# Side-chain swaps in a minibinder against CcgAII

The target is the CcgAII protein from Alcanivoracaceae.

Target sequence: MSDSIHATVPETIAANVQHLANSAQHGCGCSYEIYQDTFSQRVDALLATTEDSTAKAAILNVAREFDYVTRAELSAMREDWMDDGACRHGLDPDCCPLGCGDL

Starting minibinder: SLMKETKNILKYAFDKFKKGEVDDEALERVIAVIRKIDIALADDLITDKERRFFERNKKHLMFDKKVFKQYLAEQKANQ

Co-folded model of the target and the binder:
Amino acid sequence: MSDSIHATVPETIAANVQHLANSAQHGCGCSYEIYQDTFSQRVDALLATTEDSTAKAAILNVAREFDYVTRAELSAMREDWMDDGACRHGLDPDCCPLGCGDL
Amino acid sequence: SLMKETKNILKYAFDKFKKGEVDDEALERVIAVIRKIDIALADDLITDKERRFFERNKKHLMFDKKVFKQYLAEQKANQ
């Protein structure tokens, strides 16, 4: 019976989350914001298919180490960026490689 | 100004990053600006808006694996 809250994350869970992070890194090109959004969406999908609450907590603990954010947190971050004059990707619009300055 | 320099290096860096052309010259130019940003972030006299600008853009520059590796190597050499 494990009642240690700070205990090690099961190796299988850590490997699965690491795989999601690696996959998001390859698909994001040079954009940190796209990495974070993509990774976090994939973690949300994993959580949605995971029924065990202990497993969900473990997934979240590992995911936070790879910069997981909730949808609400990402929305708040984007609002902060845009209040400072940055685009939704956290860049000055004329610097954004995704062309946000052209919109 | 350092803010203008940062915007210019971001445009330069993103062009190199997406082409996969991060050679020694590109690394040196990007790292040189990151060093200036670190000096500015250590300064208590910058505004909060300037601080958020530098912190945000440093993260974008360092997301590239080659830049991150080179930056860490320089930090260790200075220990």

All structures and effects described here come from computation, and none has been measured in the laboratory.

## 1. Q70S

The first mutant shortens a glutamine in binder helix 3 to serine. The starting design has no reliably modelled position on the target, so we cannot say what Q70 touches.

The swap is predicted to be neutral. The parent sequence, meaning the best design so far and the basis of each new mutant, remains the starting one.

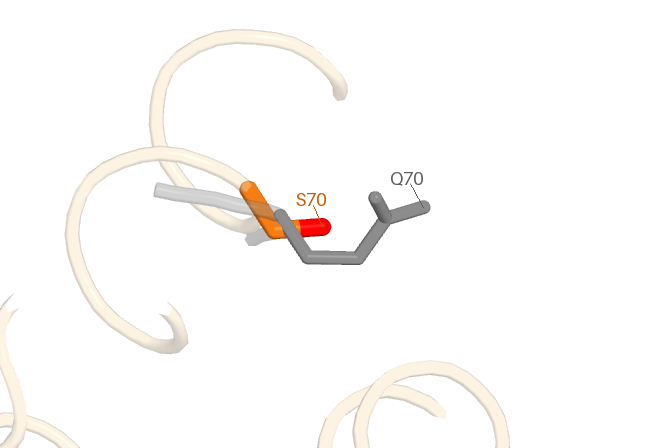
Q70S, with the old side chain in gray and the new one in orange; target residues, blue in these close-ups, are here too distant to be drawn. In every panel, a dashed line is a polar contact in that particular model; the text goes by what most predictions agree on, which may be fewer bonds.

## 2. H60A

Alanine replaces H60 of binder helix 3, trading an imidazole ring with unknown partners for a methyl group.

Predicted affinity is lower, and H60 stays. Alanine suits a helix well, so the loss of the ring's shape or polar atoms seems a likelier cause than damage to the fold.

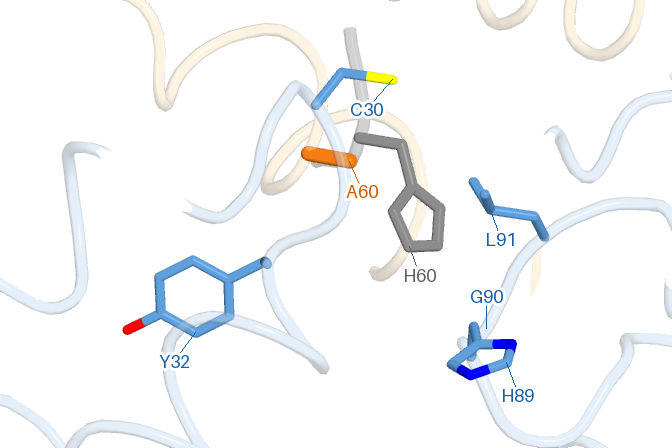
H60A with target residues C30, Y32, H89, G90 and L91.

## 3. K7V and K18R

Two lysines in binder helix 1 change, neither with known contacts. Valine removes the charge at position 7, while arginine preserves it at position 18.

This mutant is predicted to bind worse and is set aside. K7V is chemically the larger change, but either swap could be responsible.

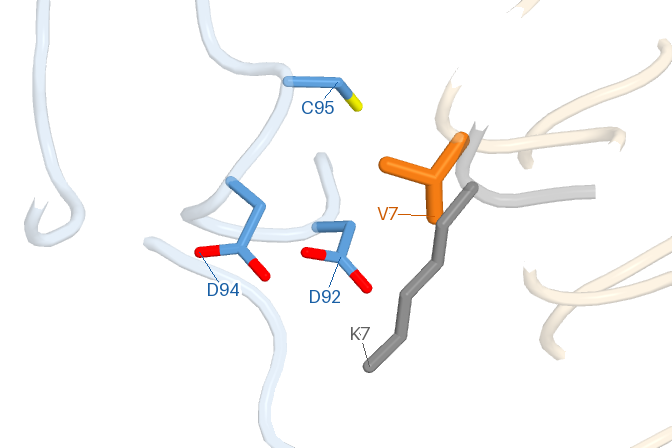
K7V with target residues D92, D94 and C95.

## 4. K7V and F17Y

K7V now comes with F17Y, which adds a hydroxyl to an aromatic ring in the same binder helix. What the old residues touch is unresolved.

The pair is inferior by the score. Both mutants containing K7V fall behind the parent sequence, which casts suspicion on that swap, although it is never tested alone.

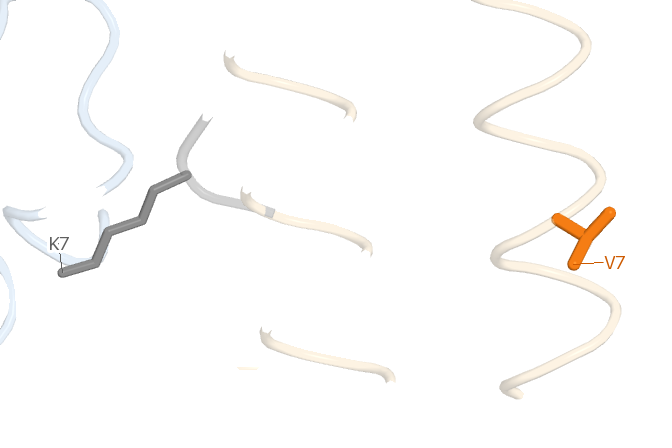
K7V, with the old binder laid onto the new pose and no target residue near enough to draw.

## 5. K11L and F14I

In binder helix 1, leucine replaces the charged K11 and isoleucine replaces the aromatic F14. Neither original residue can be assigned a partner.

Together the swaps are predicted to be deleterious. The lost charge, the lost ring or both may matter, since aliphatic side chains reproduce neither a salt bridge nor a broad, flat packing surface.

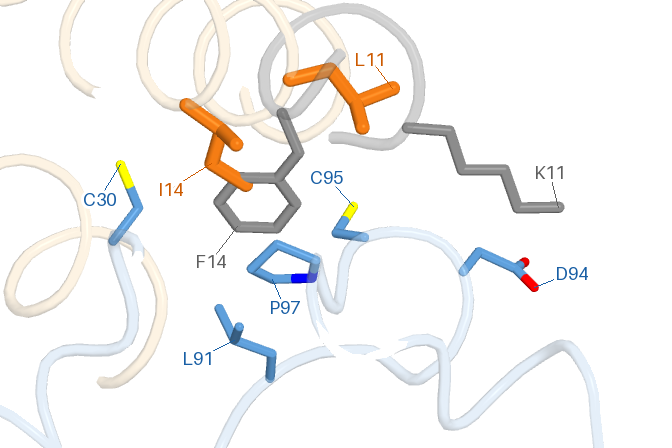
K11L and F14I with target residues C30, L91, D94, C95 and P97.

## 6. R52E

This swap turns a positive charge negative in binder helix 3, where the surroundings of R52 are uncertain.

The mutant is predicted to bind worse, so arginine is retained. The target is acidic overall, which makes electrostatic repulsion a plausible reason.

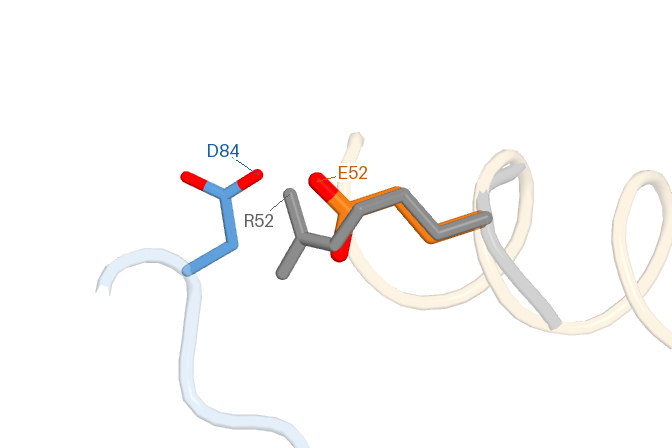
R52E and target residue D84, with the old binder laid onto the new pose.

## 7. H60M

Binder H60, its contacts still undefined, becomes methionine, a flexible and nonpolar residue of similar size.

Predicted affinity is lower than for the parent sequence. Bulk alone apparently cannot stand in for histidine, which suggests a role for its flat shape or hydrogen bonding.

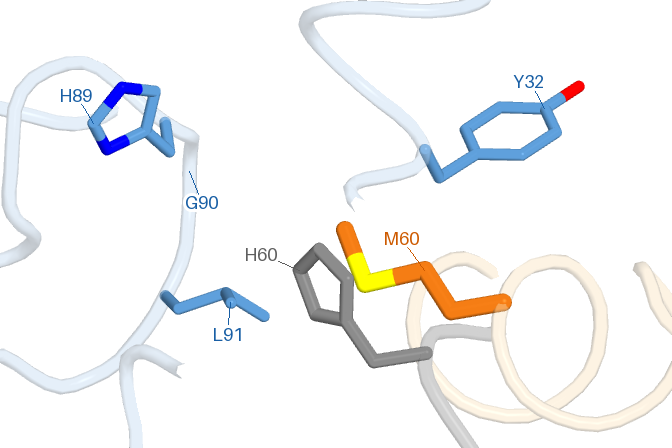
H60M with target residues Y32, H89, G90 and L91.

## 8. H60N

The same binder histidine is exchanged for asparagine, which carries a small amide.

Predicted affinity is about the same, and the swap is not adopted. A planar amide can mimic some of the hydrogen bonding of imidazole. That may explain the tolerance, though there is no trustworthy model of the complex to check it against.

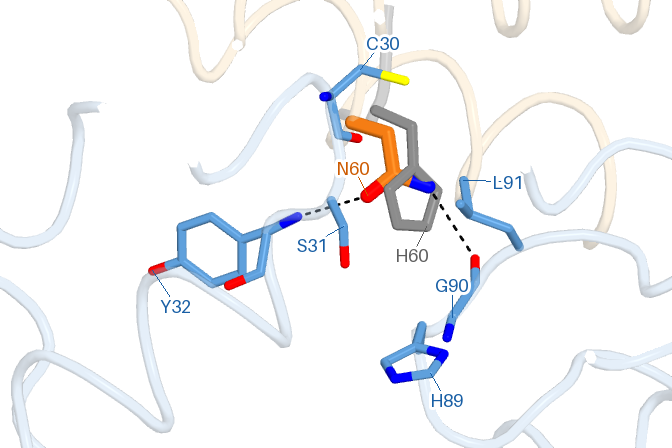
H60N with target residues C30, S31, Y32, H89, G90 and L91.

## 9. K65N

K65 in binder helix 3 has no established partner. Asparagine shortens the side chain and removes its charge.

By the score, the mutant is level with the parent sequence, which is kept. This lysine's charge seems to matter little in the present background.

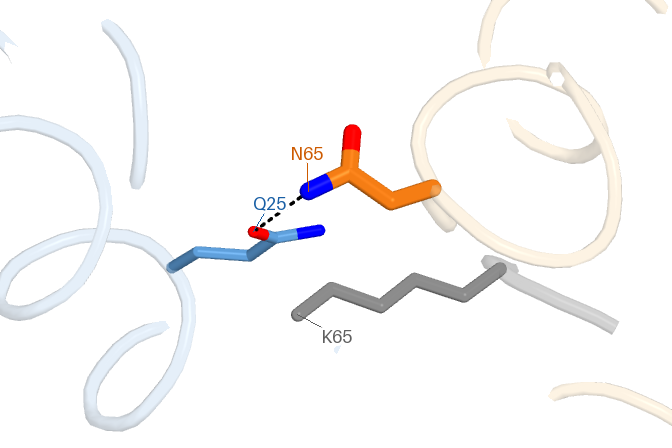
K65N with target residue Q25.

## 10. I9V and F17Y

Binder helix 1 receives two conservative swaps at residues of unknown contact: I9 loses a methyl group and F17 gains a hydroxyl.

The combination is predicted to be neutral and is not carried forward. Unless the two effects cancel, tyrosine is tolerated at position 17, adding to the suspicion of K7V in mutant 4.

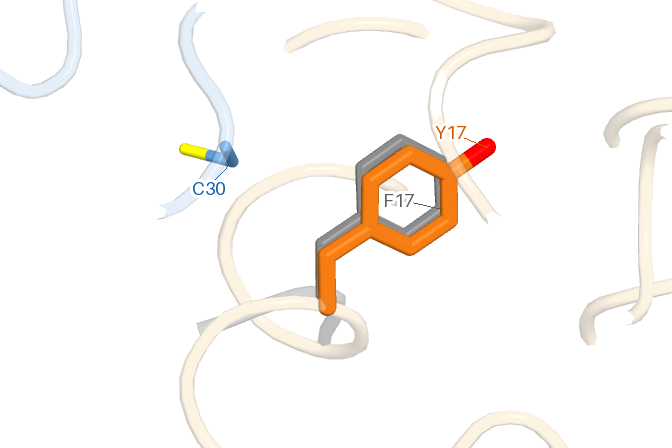
F17Y with target residue C30.

## 11. R56P

Proline takes the place of R56 in binder helix 3. The arginine's partners cannot be read from the starting model.

The result is inferior by the score. Proline removes a long, positive side chain along with a backbone hydrogen-bond donor, so lost attraction and a disturbed helix are both possible causes.

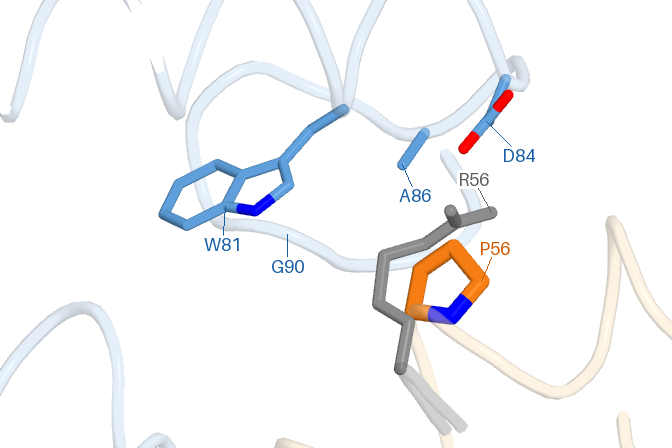
R56P with target residues W81, D84, A86 and G90.

## 12. F17W

Binder F17, whose position against the target is unsettled, becomes the double-ringed tryptophan.

This single swap is predicted to be deleterious. Given the apparent tolerance for tyrosine, the site may have room for a six-membered ring but not for the wider indole.

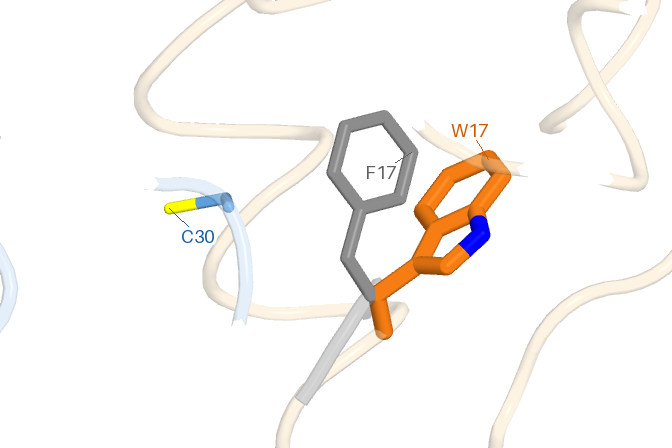
F17W with target residue C30.

## 13. H60T

Threonine, a small residue with a hydroxyl, replaces binder H60, again without known contacts to compare.

The mutant is predicted to bind worse. Of the replacements tried here, only asparagine keeps pace with histidine. The position may need a planar polar group with enough reach, which the short, branched threonine lacks.

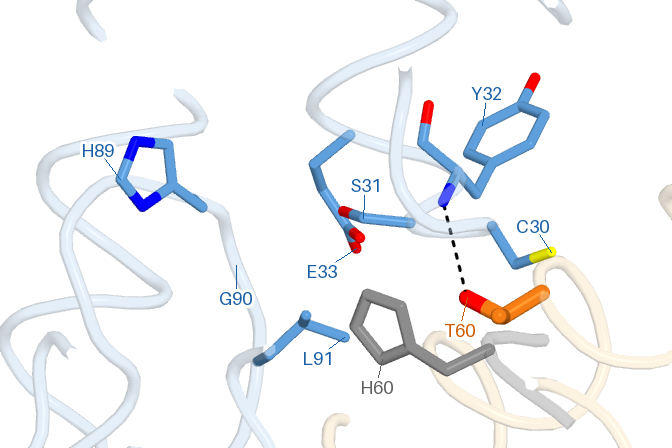
H60T with target residues C30, S31, Y32, E33, H89, G90 and L91.

## 14. Q70E

Glutamate keeps the shape of binder Q70, which has no assigned partner, and adds a negative charge.

Predicted affinity is essentially unchanged, and so the parent sequence stands. In this background, position 70 appears indifferent to both shortening and added charge.

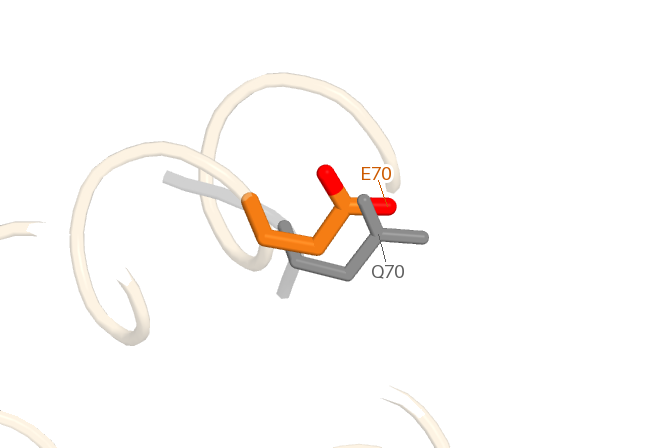
Q70E, with no target residue close enough to be shown.

## 15. A13S and R29K

A13 in binder helix 1 gains a hydroxyl, while R29 in helix 2 becomes another positive residue. Contacts are undetermined for both.

The mutant is predicted to bind about as well as the parent sequence, and neither swap is kept. Both are chemically mild, which may be why little happens.

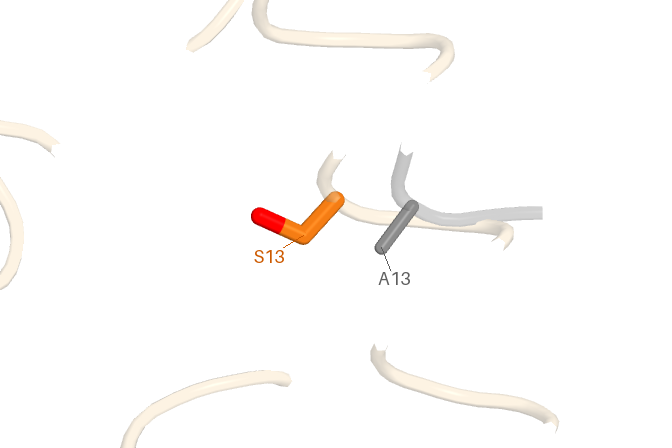
A13S, with no target residue within drawing distance.

## 16. D64V

In binder helix 3, the negatively charged D64 gives way to the nonpolar valine. As elsewhere in the starting design, the old residue's contacts are unknown.

Predicted affinity is far higher, and this mutant becomes the parent sequence. The binder now has a well-defined modelled position, with V64 resting against target C30.

Burying a carboxylate without a compensating partner is costly because it must shed its water. Valine is similar in size and suits the largely nonpolar cysteine side chain. The swap probably removes an obstacle to docking the whole surface, since one small contact would hardly account for so large a gain.

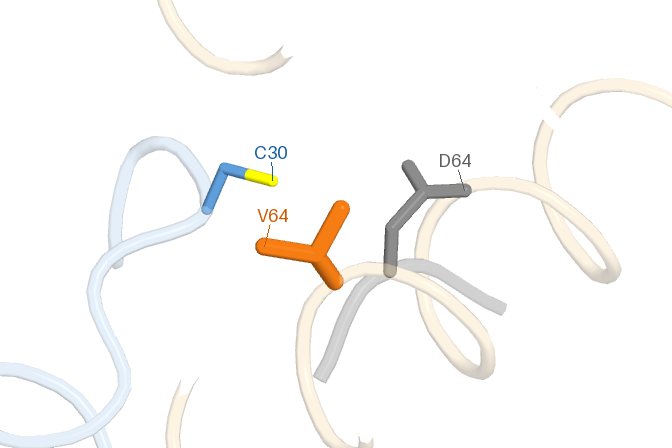
D64V with target residue C30.

## 17. F17Y and K59P

In the new parent sequence, F17 of binder helix 1 lies against target loop residues G29 and C30, and K59 of helix 3 leans on target Y32. They become tyrosine and proline, respectively.

The pair is predicted to be beneficial, and both swaps join the parent sequence. Y17 and P59 keep their predecessors' partners. Elsewhere, binder K7 gains packing against target C95 and binder K11 forms a salt bridge with target D94, while binder F68 loses touch with target C30.

These changes suggest that the binder settles a little differently. Proline can pack well on an aromatic ring and can also bend a helix, but neither swap is isolated, so neither can take the credit.

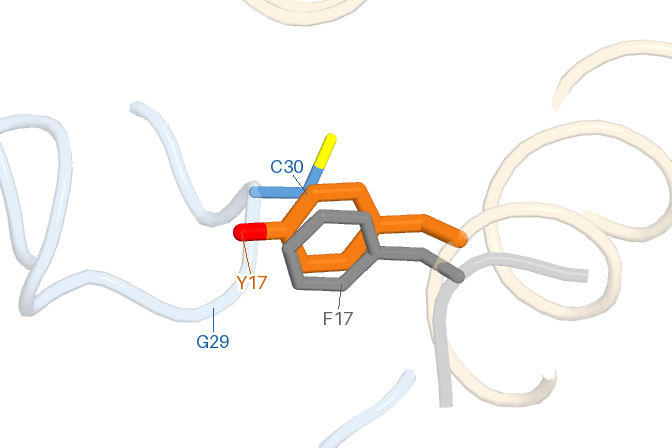
F17Y with target residues G29 and C30.

## 18. Q70S

Serine is tried again at binder position 70. In the current parent sequence, the glutamine only grazes target Q25.

The mutant is predicted to bind better and becomes the parent sequence. S70 makes a hydrogen bond to target Q25, perhaps because a short side chain places its polar group there with less flexibility to lose.

The same swap is neutral in mutant 1. A hydrogen bond at the edge of an interface presumably helps only once the rest is seated.

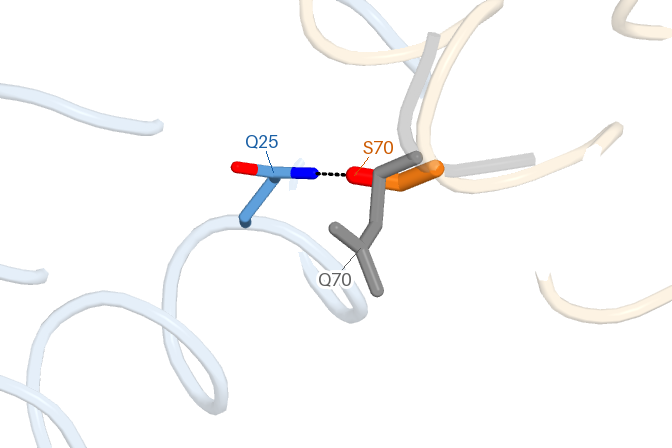
Q70S with target residue Q25.

## 19. F14R

Arginine replaces F14 in binder helix 1, where the phenyl ring contacts target C30, L91, C95 and P97.

Predicted affinity is far lower, and the swap is discarded. R14 forms a salt bridge with target E33, hydrogen-bonds to the backbone of C95 and still touches P97, but the packing against C30, L91 and C95 is gone. The binder also loses the contacts of L10 with target L91, K11 with target D94, and H60 with target W81.

The new polar bonds apparently cannot repay the removal of a ring from this hydrophobic patch. F14 probably also helps hold its neighbors against the target.

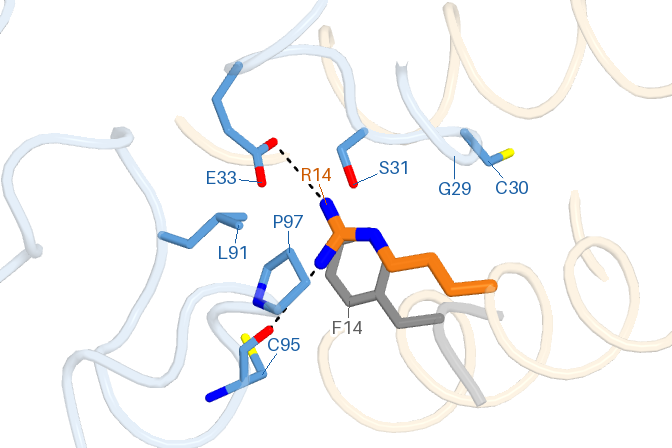
F14R with target residues G29, C30, S31, E33, L91, C95 and P97.

## The best design and what the predictions favor

Mutant 18 is the best overall. It carries F17Y, K59P, D64V and Q70S, has a confidently modelled interface, and is predicted to bind far better than the starting design.

Final sequence: SLMKETKNILKYAFDKYKKGEVDDEALERVIAVIRKIDIALADDLITDKERRFFERNKPHLMFVKKVFKSYLAEQKANQ

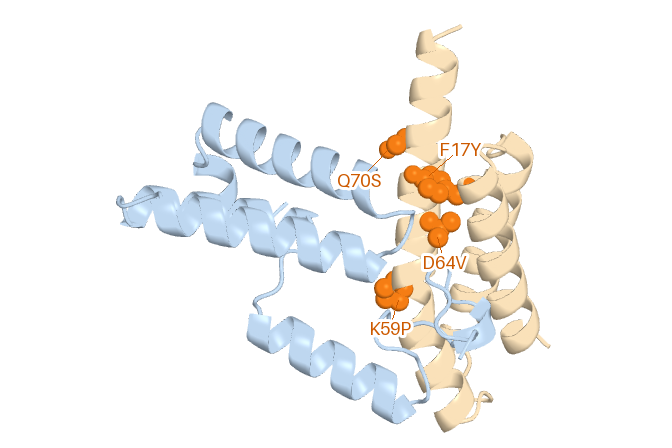
The final complex, with the target in pale blue, the binder in pale orange and the side chains that differ from the start as orange spheres.

The predictions favor a nonpolar center built from binder helices 1 and 3. An aromatic F14 covers target C30, L91, C95 and P97, with L10 beside it on L91. Binder Y17, F63, V64 and V67 gather around target C30, and F63 extends to Y32 and Y35. A compact nonpolar residue suits position 64, and a single aromatic ring suits position 17.

Around that center, the model pairs positive side chains with the target's acids. Binder K7 and K11 meet target D94, R52 meets target D84, and R56 meets target D84 and D92. In hindsight, this offers a reason for the losses with R52E and R56P, although the two lysines are changed only alongside other residues.

Position 60 appears to need a flat polar group: binder H60 packs among target Y32, W81 and L91 and hydrogen-bonds to the backbone of G90. At the edge, a short polar residue is favored at position 70, with binder S70 and E74 hydrogen-bonding to target Q25 and H26, respectively.

The predictions argue against tryptophan at binder position 17, glutamate at 52, proline at 56, and alanine, methionine or threonine at 60. Above all, they favor keeping charge out of the nonpolar center, where aspartate at 64 and arginine at 14 carry the largest predicted costs.